# Antibody mutants against a lipoyl-binding domain-containing protein

The target was a lipoyl-binding domain-containing protein from Bacillota.

Target sequence (residues cited without a prefix): MIKYSENGLWIKQEDNRYTVGISPKGQDDIGDVSFVELFNQENLTIEDSFMSVEAAKAVTEFVSPLSGKVVAWHTELEDNPEMLNQVDTAVNWIYTLEEVDEAAFASLLDKDLPIVCEKKEGCEN

Starting antibody Fv (heavy chain H: and light chain L:, each numbered sequentially): VH: QITLKESGPTLVKPTQTLTLTCTVSGFSLTNSLVNWIRQPPGKALEWLGVIWRRGRTRYNAAFMSRLTITKDNSKNQVVLTMNNMDPVDTATYYCARSRIGQMTAVLDYWGQGTLVTVSS VL: DIQMTQSPSSLSASVGDRVTITCKASQDISDRVAWYQQKPGKAPKLLIYDSSTRETGVPDRFSGSGYGTDFTFTISSLQPEDIATYFCQQAIVYPITFGQGTKLEIK

In silico complex, binder last:
Amino acid sequence: MIKYSENGLWIKQEDNRYTVGISPKGQDDIGDVSFVELFNQENLTIEDSFMSVEAAKAVTEFVSPLSGKVVAWHTELEDNPEMLNQVDTAVNWIYTLEEVDEAAFASLLDKDLPIVCEKKEGCEN
Amino acid sequence: QITLKESGPTLVKPTQTLTLTCTVSGFSLTNSLVNWIRQPPGKALEWLGVIWRRGRTRYNAAFMSRLTITKDNSKNQVVLTMNNMDPVDTATYYCARSRIGQMTAVLDYWGQGTLVTVSS
Amino acid sequence: DIQMTQSPSSLSASVGDRVTITCKASQDISDRVAWYQQKPGKAPKLLIYDSSTRETGVPDRFSGSGYGTDFTFTISSLQPEDIATYFCQQAIVYPITFGQGTKLEIK
Repeated sequence: MIKYSENGLWIKQEDNRYTVGISPKGQDDIGDVSFVELFNQENLTIEDSFMSVEAAKAVTEFVSPLSGKVVAWHTELEDNPEMLNQVDTAVNWIYTLEEVDEAAFASLLDKDLPIVCEKKEGCEN
Repeated sequence: QITLKESGPTLVKPTQTLTLTCTVSGFSLTNSLVNWIRQPPGKALEWLGVIWRRGRTRYNAAFMSRLTITKDNSKNQVVLTMNNMDPVDTATYYCARSRIGQMTAVLDYWGQGTLVTVSS
Repeated sequence: DIQMTQSPSSLSASVGDRVTITCKASQDISDRVAWYQQKPGKAPKLLIYDSSTRETGVPDRFSGSGYGTDFTFTISSLQPEDIATYFCQQAIVYPITFGQGTKLEIK
């Protein structure tokens, strides 16, 4: 089951594990990623920053949409930040949580936010 | 109370290396980004670079070849090293903290600045 | 690099006047602009970020607006203590870049 956050993340539930990665909306918002720093926390609370990013359209930090215990980090991202530009969730994932409140997960978005098109050409793709 | 303070020499001769220290208080360097900015007399602010939470750095390409930023989290210090100083590098040098949150290029607390004069 | 073009370069106004300063970015920066006040001999002080959000403790007479490339900073009723140079800054990408500044004087 996949849910989405307003800040451009996908969240995939597999049993008691919740994997978080960058969504298509998140990728469009920041553009191609050139540099990252993972914070490697052992636990996260909702709204904790977990990653700094320099990308073509933004310098920003991402915050966690869920609280829980971090059981895995995608440590290859710091040497290979371009992996965040890919569409494959097996590649663009960032961290995995356990001990997540299921009600908090259920409150996340069912669909990613739309990519805004300034030319108004019917870009409902 | 959040403070930053720059310290180091106020007079440097051409070709010498400048070393400035930013000492911080009221926040942790492990949870913050610290920037160096300079202001030549009567001119616009120029961003030099930033050191990130875990020590990775980004530099302005214009200064990158002669600029190093390091930090010591336990001493609450961020250090700027700038090689091969020239009279055009005469400026007030500031350290400043990035605002905590998602907009990390906004600078919410600045040091008082230190004037560095480069002359023979 | 994103250039920030600020205007006017200097401005003279009376106490109580409405003052407007503009800043233009060389490319779309959405709402990622900050405004700083720098009094003579002092460090810059953050007034506005995200185009229109006042930093804590900043008086209501200071406001900002704009989106995309065109941004405006306003002092609704000028006070004697507002003598300063005002800078815009794009806060979206590195390198961080600043406007040239607007020197504000009291008549």

None of these antibodies was made or assayed, and all structures and binding effects are predictions.

## L:Ile92Trp

In CDR-L3, L:Ile92 lay against target Lys57 and shared a main-chain hydrogen bond with Val59. With tryptophan there, the mutant ranked far lower than the starting design, which remained the current lead. It could not be placed reliably on the target, so any explanation is tentative, but the indole may have been too large for such a close approach.

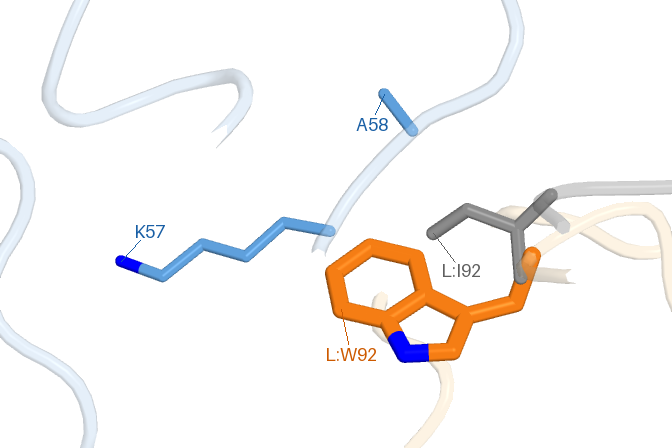
L:Ile92Trp near Lys57 and Ala58, with the old side chain gray, the new one orange and target residues blue. In every panel, a dashed line is a polar contact in that particular model; only those that persist from model to model count as bonds in the text.

## H:Arg53His

H:Arg53, in CDR-H2, formed a salt bridge with Glu61, leaned on Phe39 and hydrogen-bonded through its backbone to Glu37. Histidine was predicted to impair binding. It kept the Glu37 and Phe39 contacts and still reached Glu61, but with a hydrogen bond in place of the salt bridge. A mostly neutral imidazole was probably a poorer partner for that carboxylate.

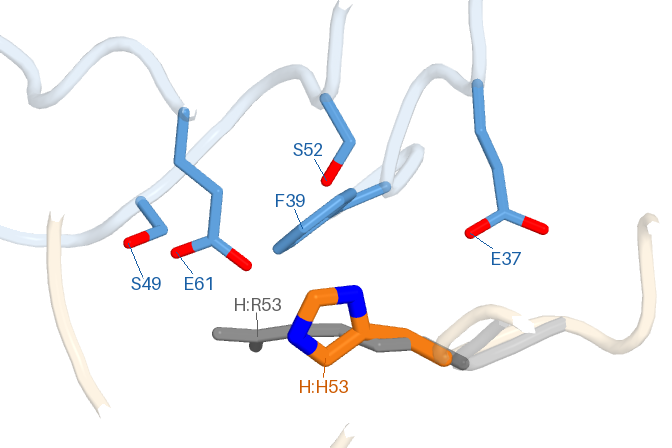
H:Arg53His with target Glu37, Phe39, Ser52 and Glu61.

## H:Arg54Lys/H:Arg56His

H:Arg54 paired with Glu78, touched Glu37 and Phe39, and hydrogen-bonded to the Leu38 backbone. H:Arg56 lay over Phe35 and Glu37, with hydrogen bonds to Val36 and Glu37. The double mutant ranked higher and became the current lead.

Lysine preserved the polar contacts at H:54 while letting go of Phe39, and histidine kept only Phe35. In the light chain, L:Ile92 gained Ala58 and L:Val93 lost Lys57. These mostly reduced contacts did not explain the gain, and neither mutation could be credited alone.

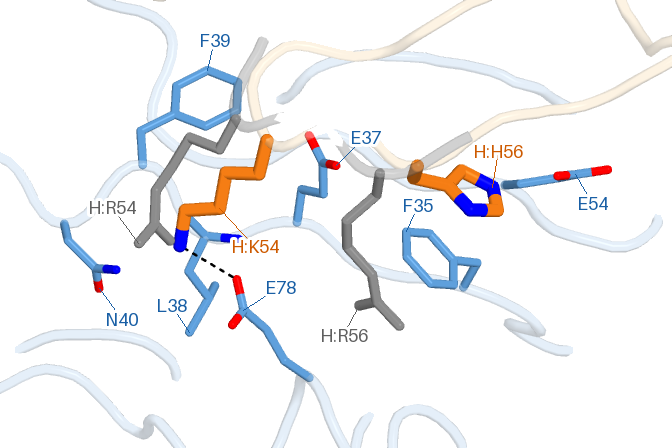
H:Arg54Lys/H:Arg56His with target Phe35, Glu37, Leu38, Phe39 and Glu78.

## L:Tyr94Phe

The ring of L:Tyr94 rested on Glu54 and Val59. Removing its hydroxyl was predicted to improve binding, and the mutation was carried forward.

Phenylalanine touched the same residues, and the differences lay elsewhere. H:Arg53 gained a salt bridge to Glu37, H:Trp52 traded Val53 for Val59, and CDR-H3 lost hydrogen bonds to Thr60 and Glu61. The benefit may therefore have come from a resettling of this particular interface.

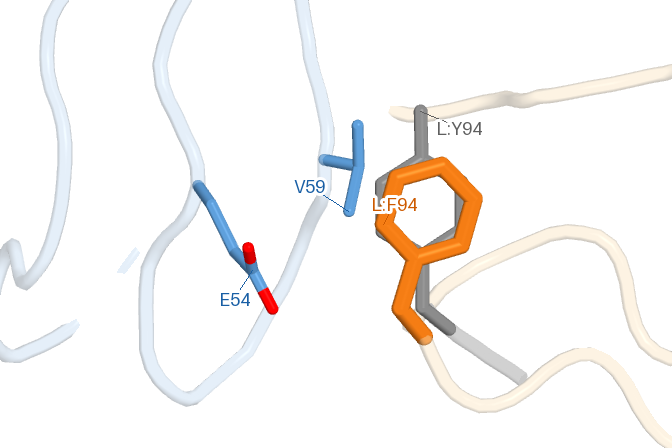
L:Tyr94Phe beside target Glu54 and Val59.

## H:Ile100Tyr/L:Ile92Leu

H:Ile100, in CDR-H3, lay along the target strand at Val59, Thr60 and Glu61, while L:Ile92 touched Ala58 and bonded to the Val59 backbone. Together these mutations ranked far lower than the current lead.

Leucine reproduced the isoleucine's contacts, but tyrosine only grazed Phe39, Ser49 and Glu61. H:Gly101 also lost its main-chain pairing with Glu61, and H:Met103 left Asp29. The ring may have disturbed the loop, although this mutant alone could not apportion the loss.

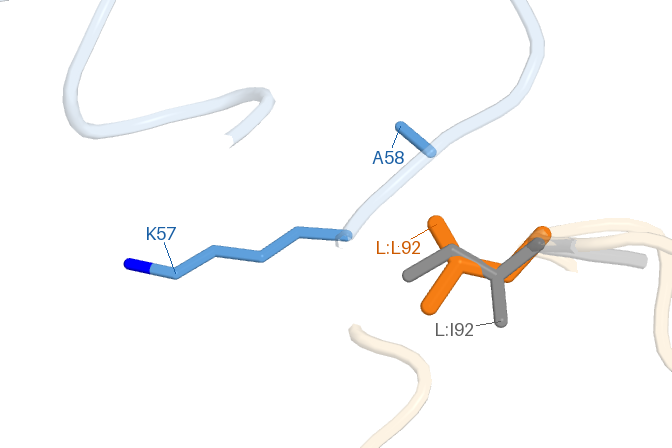
L:Ile92Leu with target Lys57 and Ala58.

## H:Gly101Ala/H:Gln102Leu

The backbone of H:Gly101 hydrogen-bonded to Thr60 and Glu61, whereas H:Gln102 merely brushed those residues and Asn7. The prediction for the pair was impaired binding. Both new residues made only marginal contact with Thr60 and Glu61, and the glycine's hydrogen bonds were gone. Glycine plausibly allowed a close approach that a methyl group hindered, though the leucine may also have contributed.

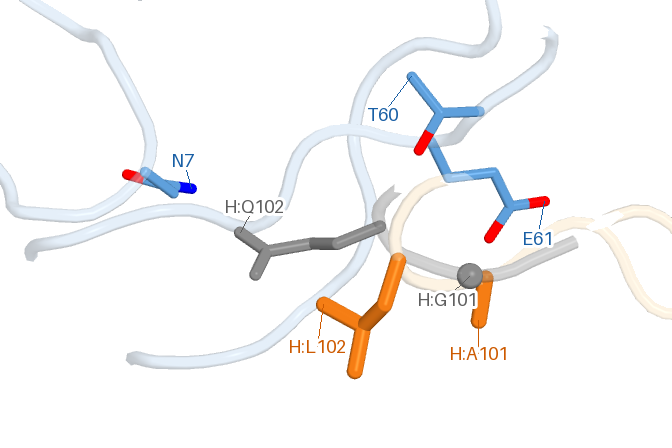
H:Gly101Ala/H:Gln102Leu near target Asn7, Thr60 and Glu61.

## H:Ile100Tyr

This time H:Ile100, with its contacts from Val59 to Glu61, was replaced on its own. The mutant ranked lower. Tyrosine scarcely reached Glu61, and H:Met103 came away from Asp29 and Ala58, suggesting that the compact isoleucine seated the loop better. The drop was smaller than with H:Ile100Tyr/L:Ile92Leu, so the leucine had probably added a cost in that pair despite its unchanged contacts.

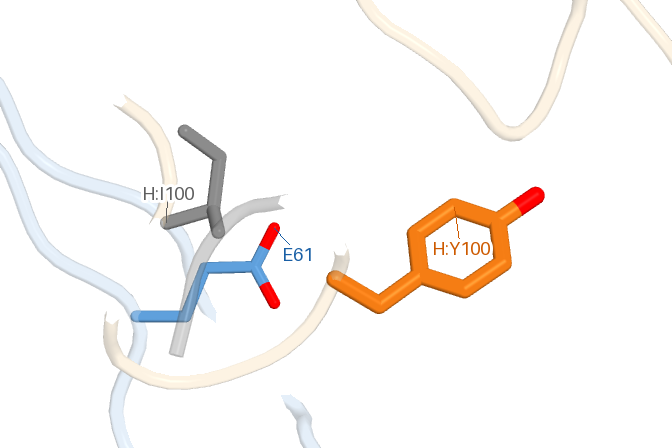
H:Ile100Tyr near target Glu61, with the earlier binder overlaid on the mutant's pose.

## H:His56Arg/H:Met103Ala

H:His56 touched Phe35, and H:Met103 reached across Asp29, Ile30 and Ala58 while its backbone bonded to Thr60. This combination was predicted to impair binding severely.

Arginine kept Phe35 and added a salt bridge to Glu54, but alanine made no lasting contact, and H:Ile100 lost its hold on the strand. Removal of the long, nonpolar methionine seemed the likelier cause, although it was never examined separately.

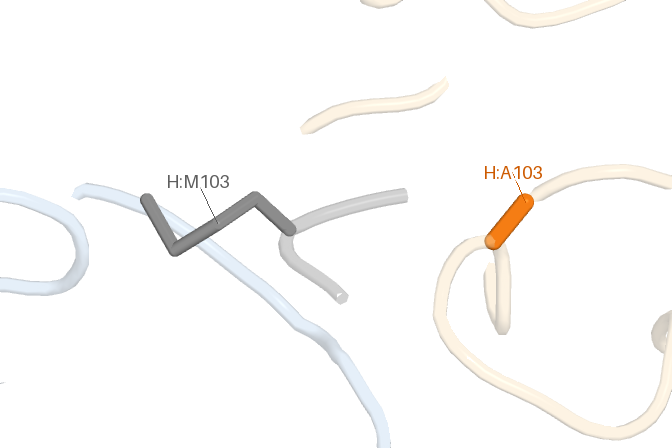
H:Met103Ala, with the earlier binder overlaid on the mutant's pose and no target residues drawn.

## H:Arg53Tyr

In the current lead, H:Arg53 formed salt bridges to both Glu37 and Glu61, hydrogen-bonded to Ser52 and lay against Phe39. Tyrosine ranked far lower. It retained Phe39 and the backbone bond to Glu37 and offered Glu61 a hydrogen bond, but the salt bridges vanished and H:Trp52 slipped off Glu54 and Val59. As with histidine, hydrogen bonding apparently could not stand in for positive charge.

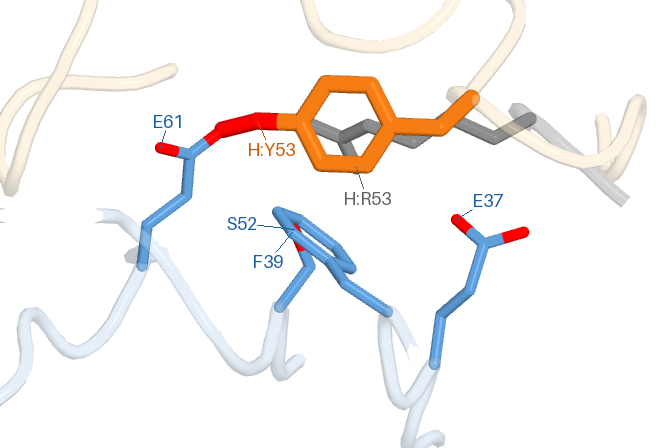
H:Arg53Tyr among target Glu37, Phe39, Ser52 and Glu61.

## H:Trp52Leu

The indole of H:Trp52 covered a broad patch of strand residues: Phe35, Glu37, Ser52, Glu54 and Val59. Predicted binding was greatly impaired by leucine. No dependable bound arrangement emerged, so its contacts could not be read, but the smaller side chain presumably could not span that surface.

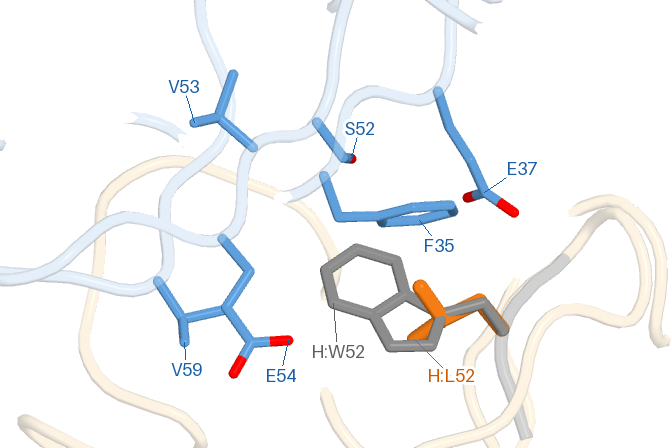
H:Trp52Leu overlaid on the earlier pose, with target Phe35, Glu37, Ser52, Val53, Glu54 and Val59.

## H:Ala105Val

H:Ala105, in CDR-H3, had no consistent contact with the target. The valine mutant ranked higher and took over as the current lead. Its side chain reached Val59, a residue also contacted by H:Trp52, H:Ile100 and L:Phe94. The added methyl groups probably filled out this hydrophobic cluster.

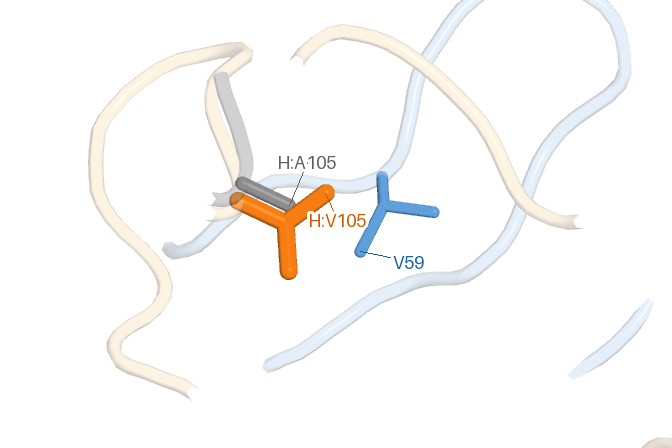
H:Ala105Val next to target Val59.

## H:Arg53Ile/H:Lys54Arg

H:Arg53 bridged Glu37 and Glu61, while H:Lys54 paired with Glu78 and bonded to the Leu38 backbone. Changing both left the mutant ranked far lower.

Isoleucine touched only Glu37, with no salt bridge, and the new arginine kept Glu78 but lost Leu38. Since the other uncharged replacements at H:53 had also fared poorly, losing that charge was probably much of the cost.

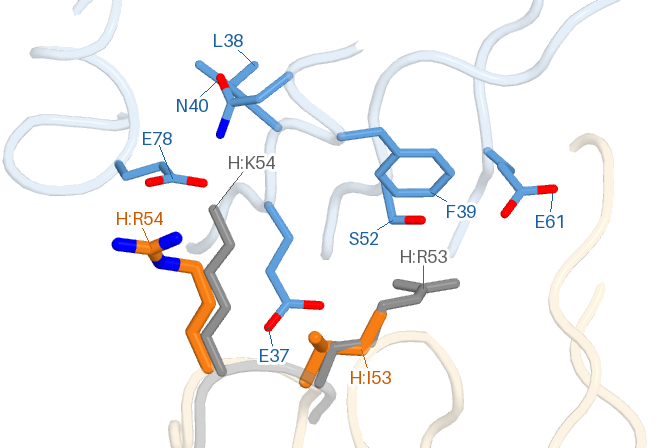
H:Arg53Ile/H:Lys54Arg with target Glu37, Leu38, Phe39, Glu61 and Glu78.

## L:Ile92Tyr/L:Phe94Leu

L:Ile92 sat against Ala58, and L:Phe94 against Glu54 and Val59. A large impairment of binding was predicted for this pair. Tyrosine held the main-chain bond to Val59 but lost Ala58, and leucine kept Val59 but lost Glu54, against which H:Arg58 now settled. Either loss of fit could have mattered, and the tyrosine recalled the earlier trouble with an aromatic ring at L:92.

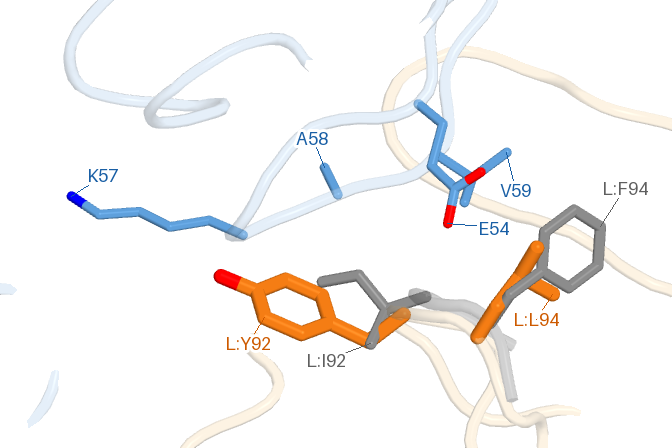
L:Ile92Tyr/L:Phe94Leu with target Glu54, Lys57, Ala58 and Val59.

## L:Val93Trp

L:Val93 nestled against Lys57 and Ala58, where a target loop runs into the strand. With tryptophan, the design ranked far lower. The indole touched the same residues, but H:Val105 lost Val59 and L:Phe94 lost Glu54. Its bulk may have levered those side chains away from the target.

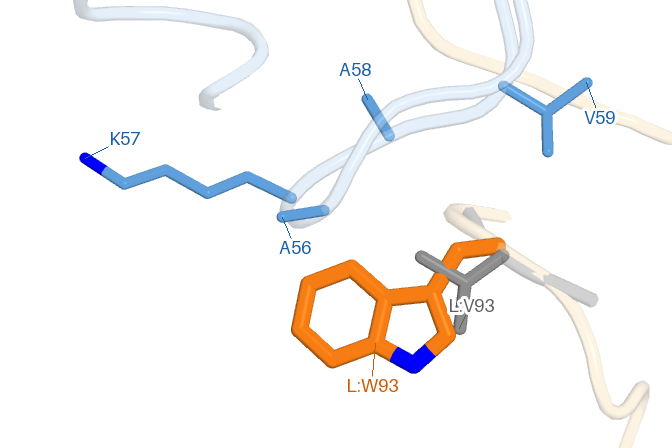
L:Val93Trp beside target Ala56, Lys57, Ala58 and Val59.

## L:Val93Tyr

The same valine, in contact with Lys57 and Ala58, was next changed to tyrosine. This too was predicted to impair binding sharply. The mutant's position on the target was too uncertain to assign contacts, but the result was consistent with limited room for an aromatic ring.

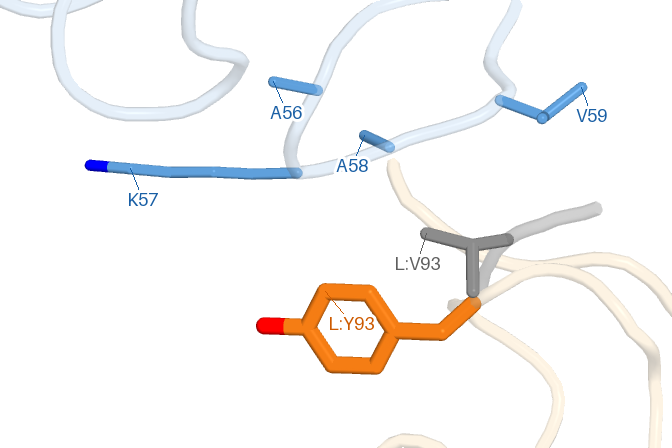
L:Val93Tyr with the target segment from Ala56 to Val59.

## H:Thr104Phe/L:Ile92Glu

H:Thr104 and L:Ile92 both made main-chain hydrogen bonds with Val59, and the isoleucine also touched Ala58. The mutant ranked far lower than the current lead.

Phenylalanine lost its backbone bond and only skimmed Val59, although neighbouring H:Met103 gained packing against Thr60. Glutamate kept its own bond and shifted from Ala58 to Lys57 without forming a salt bridge. Disrupted backbone pairing and a carboxylate without a partner were both plausible costs.

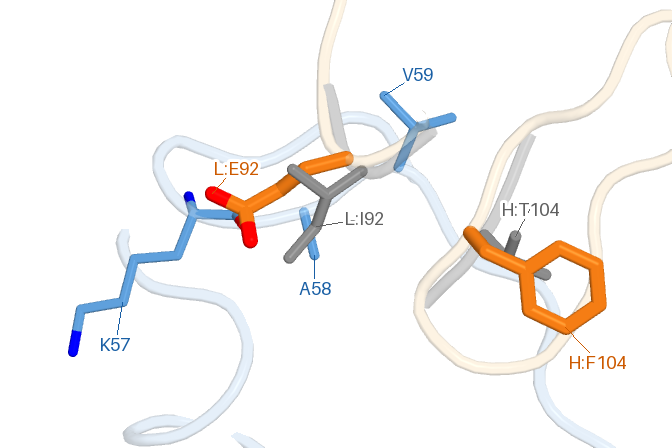
H:Thr104Phe/L:Ile92Glu near target Lys57, Ala58 and Val59.

## L:Phe94Tyr

This mutation returned the hydroxyl to L:Phe94, whose ring lay on Glu54 and Val59. The ranking was essentially unchanged, and the current lead was kept. Tyrosine made the same contacts, while H:Trp52 regained Val53 and H:Arg58 lay against Glu54. The earlier advantage of phenylalanine thus seemed to depend on its surroundings, which now included H:Val105.

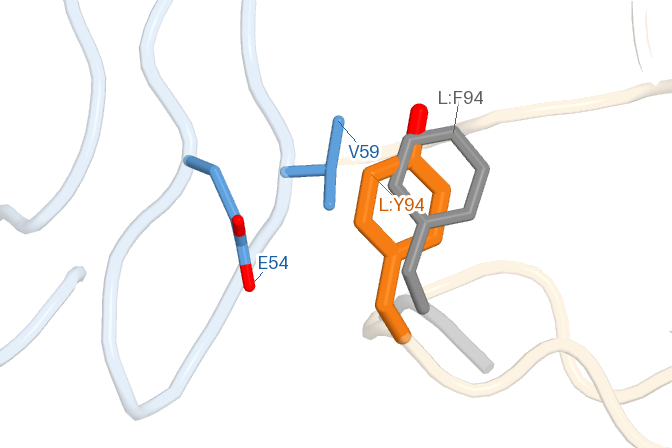
L:Phe94Tyr with target Glu54 and Val59.

## The resulting design and the target's preferences

The best design carried H:Arg54Lys/H:Arg56His/H:Ala105Val/L:Tyr94Phe. It ranked far higher than the start, and its interface was predicted with confidence.

Final sequence: VH: QITLKESGPTLVKPTQTLTLTCTVSGFSLTNSLVNWIRQPPGKALEWLGVIWRKGHTRYNAAFMSRLTITKDNSKNQVVLTMNNMDPVDTATYYCARSRIGQMTVVLDYWGQGTLVTVSS VL: DIQMTQSPSSLSASVGDRVTITCKASQDISDRVAWYQQKPGKAPKLLIYDSSTRETGVPDRFSGSGYGTDFTFTISSLQPEDIATYFCQQAIVFPITFGQGTKLEIK

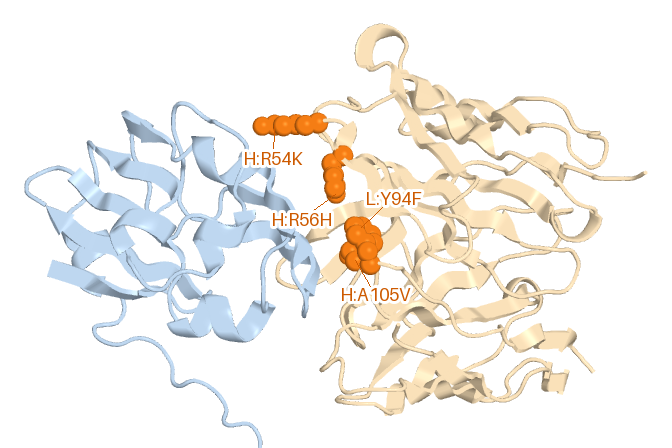
The whole final complex, with the target pale blue, the binder pale orange and side chains that differ from the start as orange spheres.

In CDR-H2, the predictions favored a broad aromatic surface beside positive charges matched to the target's glutamates. That meant tryptophan at H:52 and arginine at H:53, between Glu37 and Glu61. Lysine at H:54, facing Glu78, and histidine at H:56, on Phe35, were favored as a pair. H:Arg58 supplied a salt bridge to Glu54 but was never varied.

Along the target from Lys57 to Glu61, the predictions favored backbone hydrogen bonds supported by closely fitting nonpolar side chains. H:Gly101, H:Met103, H:Thr104 and L:Ile92 provided the bonds. The packing came from isoleucine at H:100 and L:92, methionine at H:103, valine at H:105 and L:93, and either phenylalanine or tyrosine at L:94.

The predictions argued against uncharged residues at H:53, shrinking H:52 to leucine, and aromatic rings at H:100, L:92 or L:93. Paired mutants also cautioned, less conclusively, against enlarging H:Gly101 or H:Thr104 and against truncating H:Met103. Added bulk was favored only at H:105, where a small aliphatic extension reached Val59.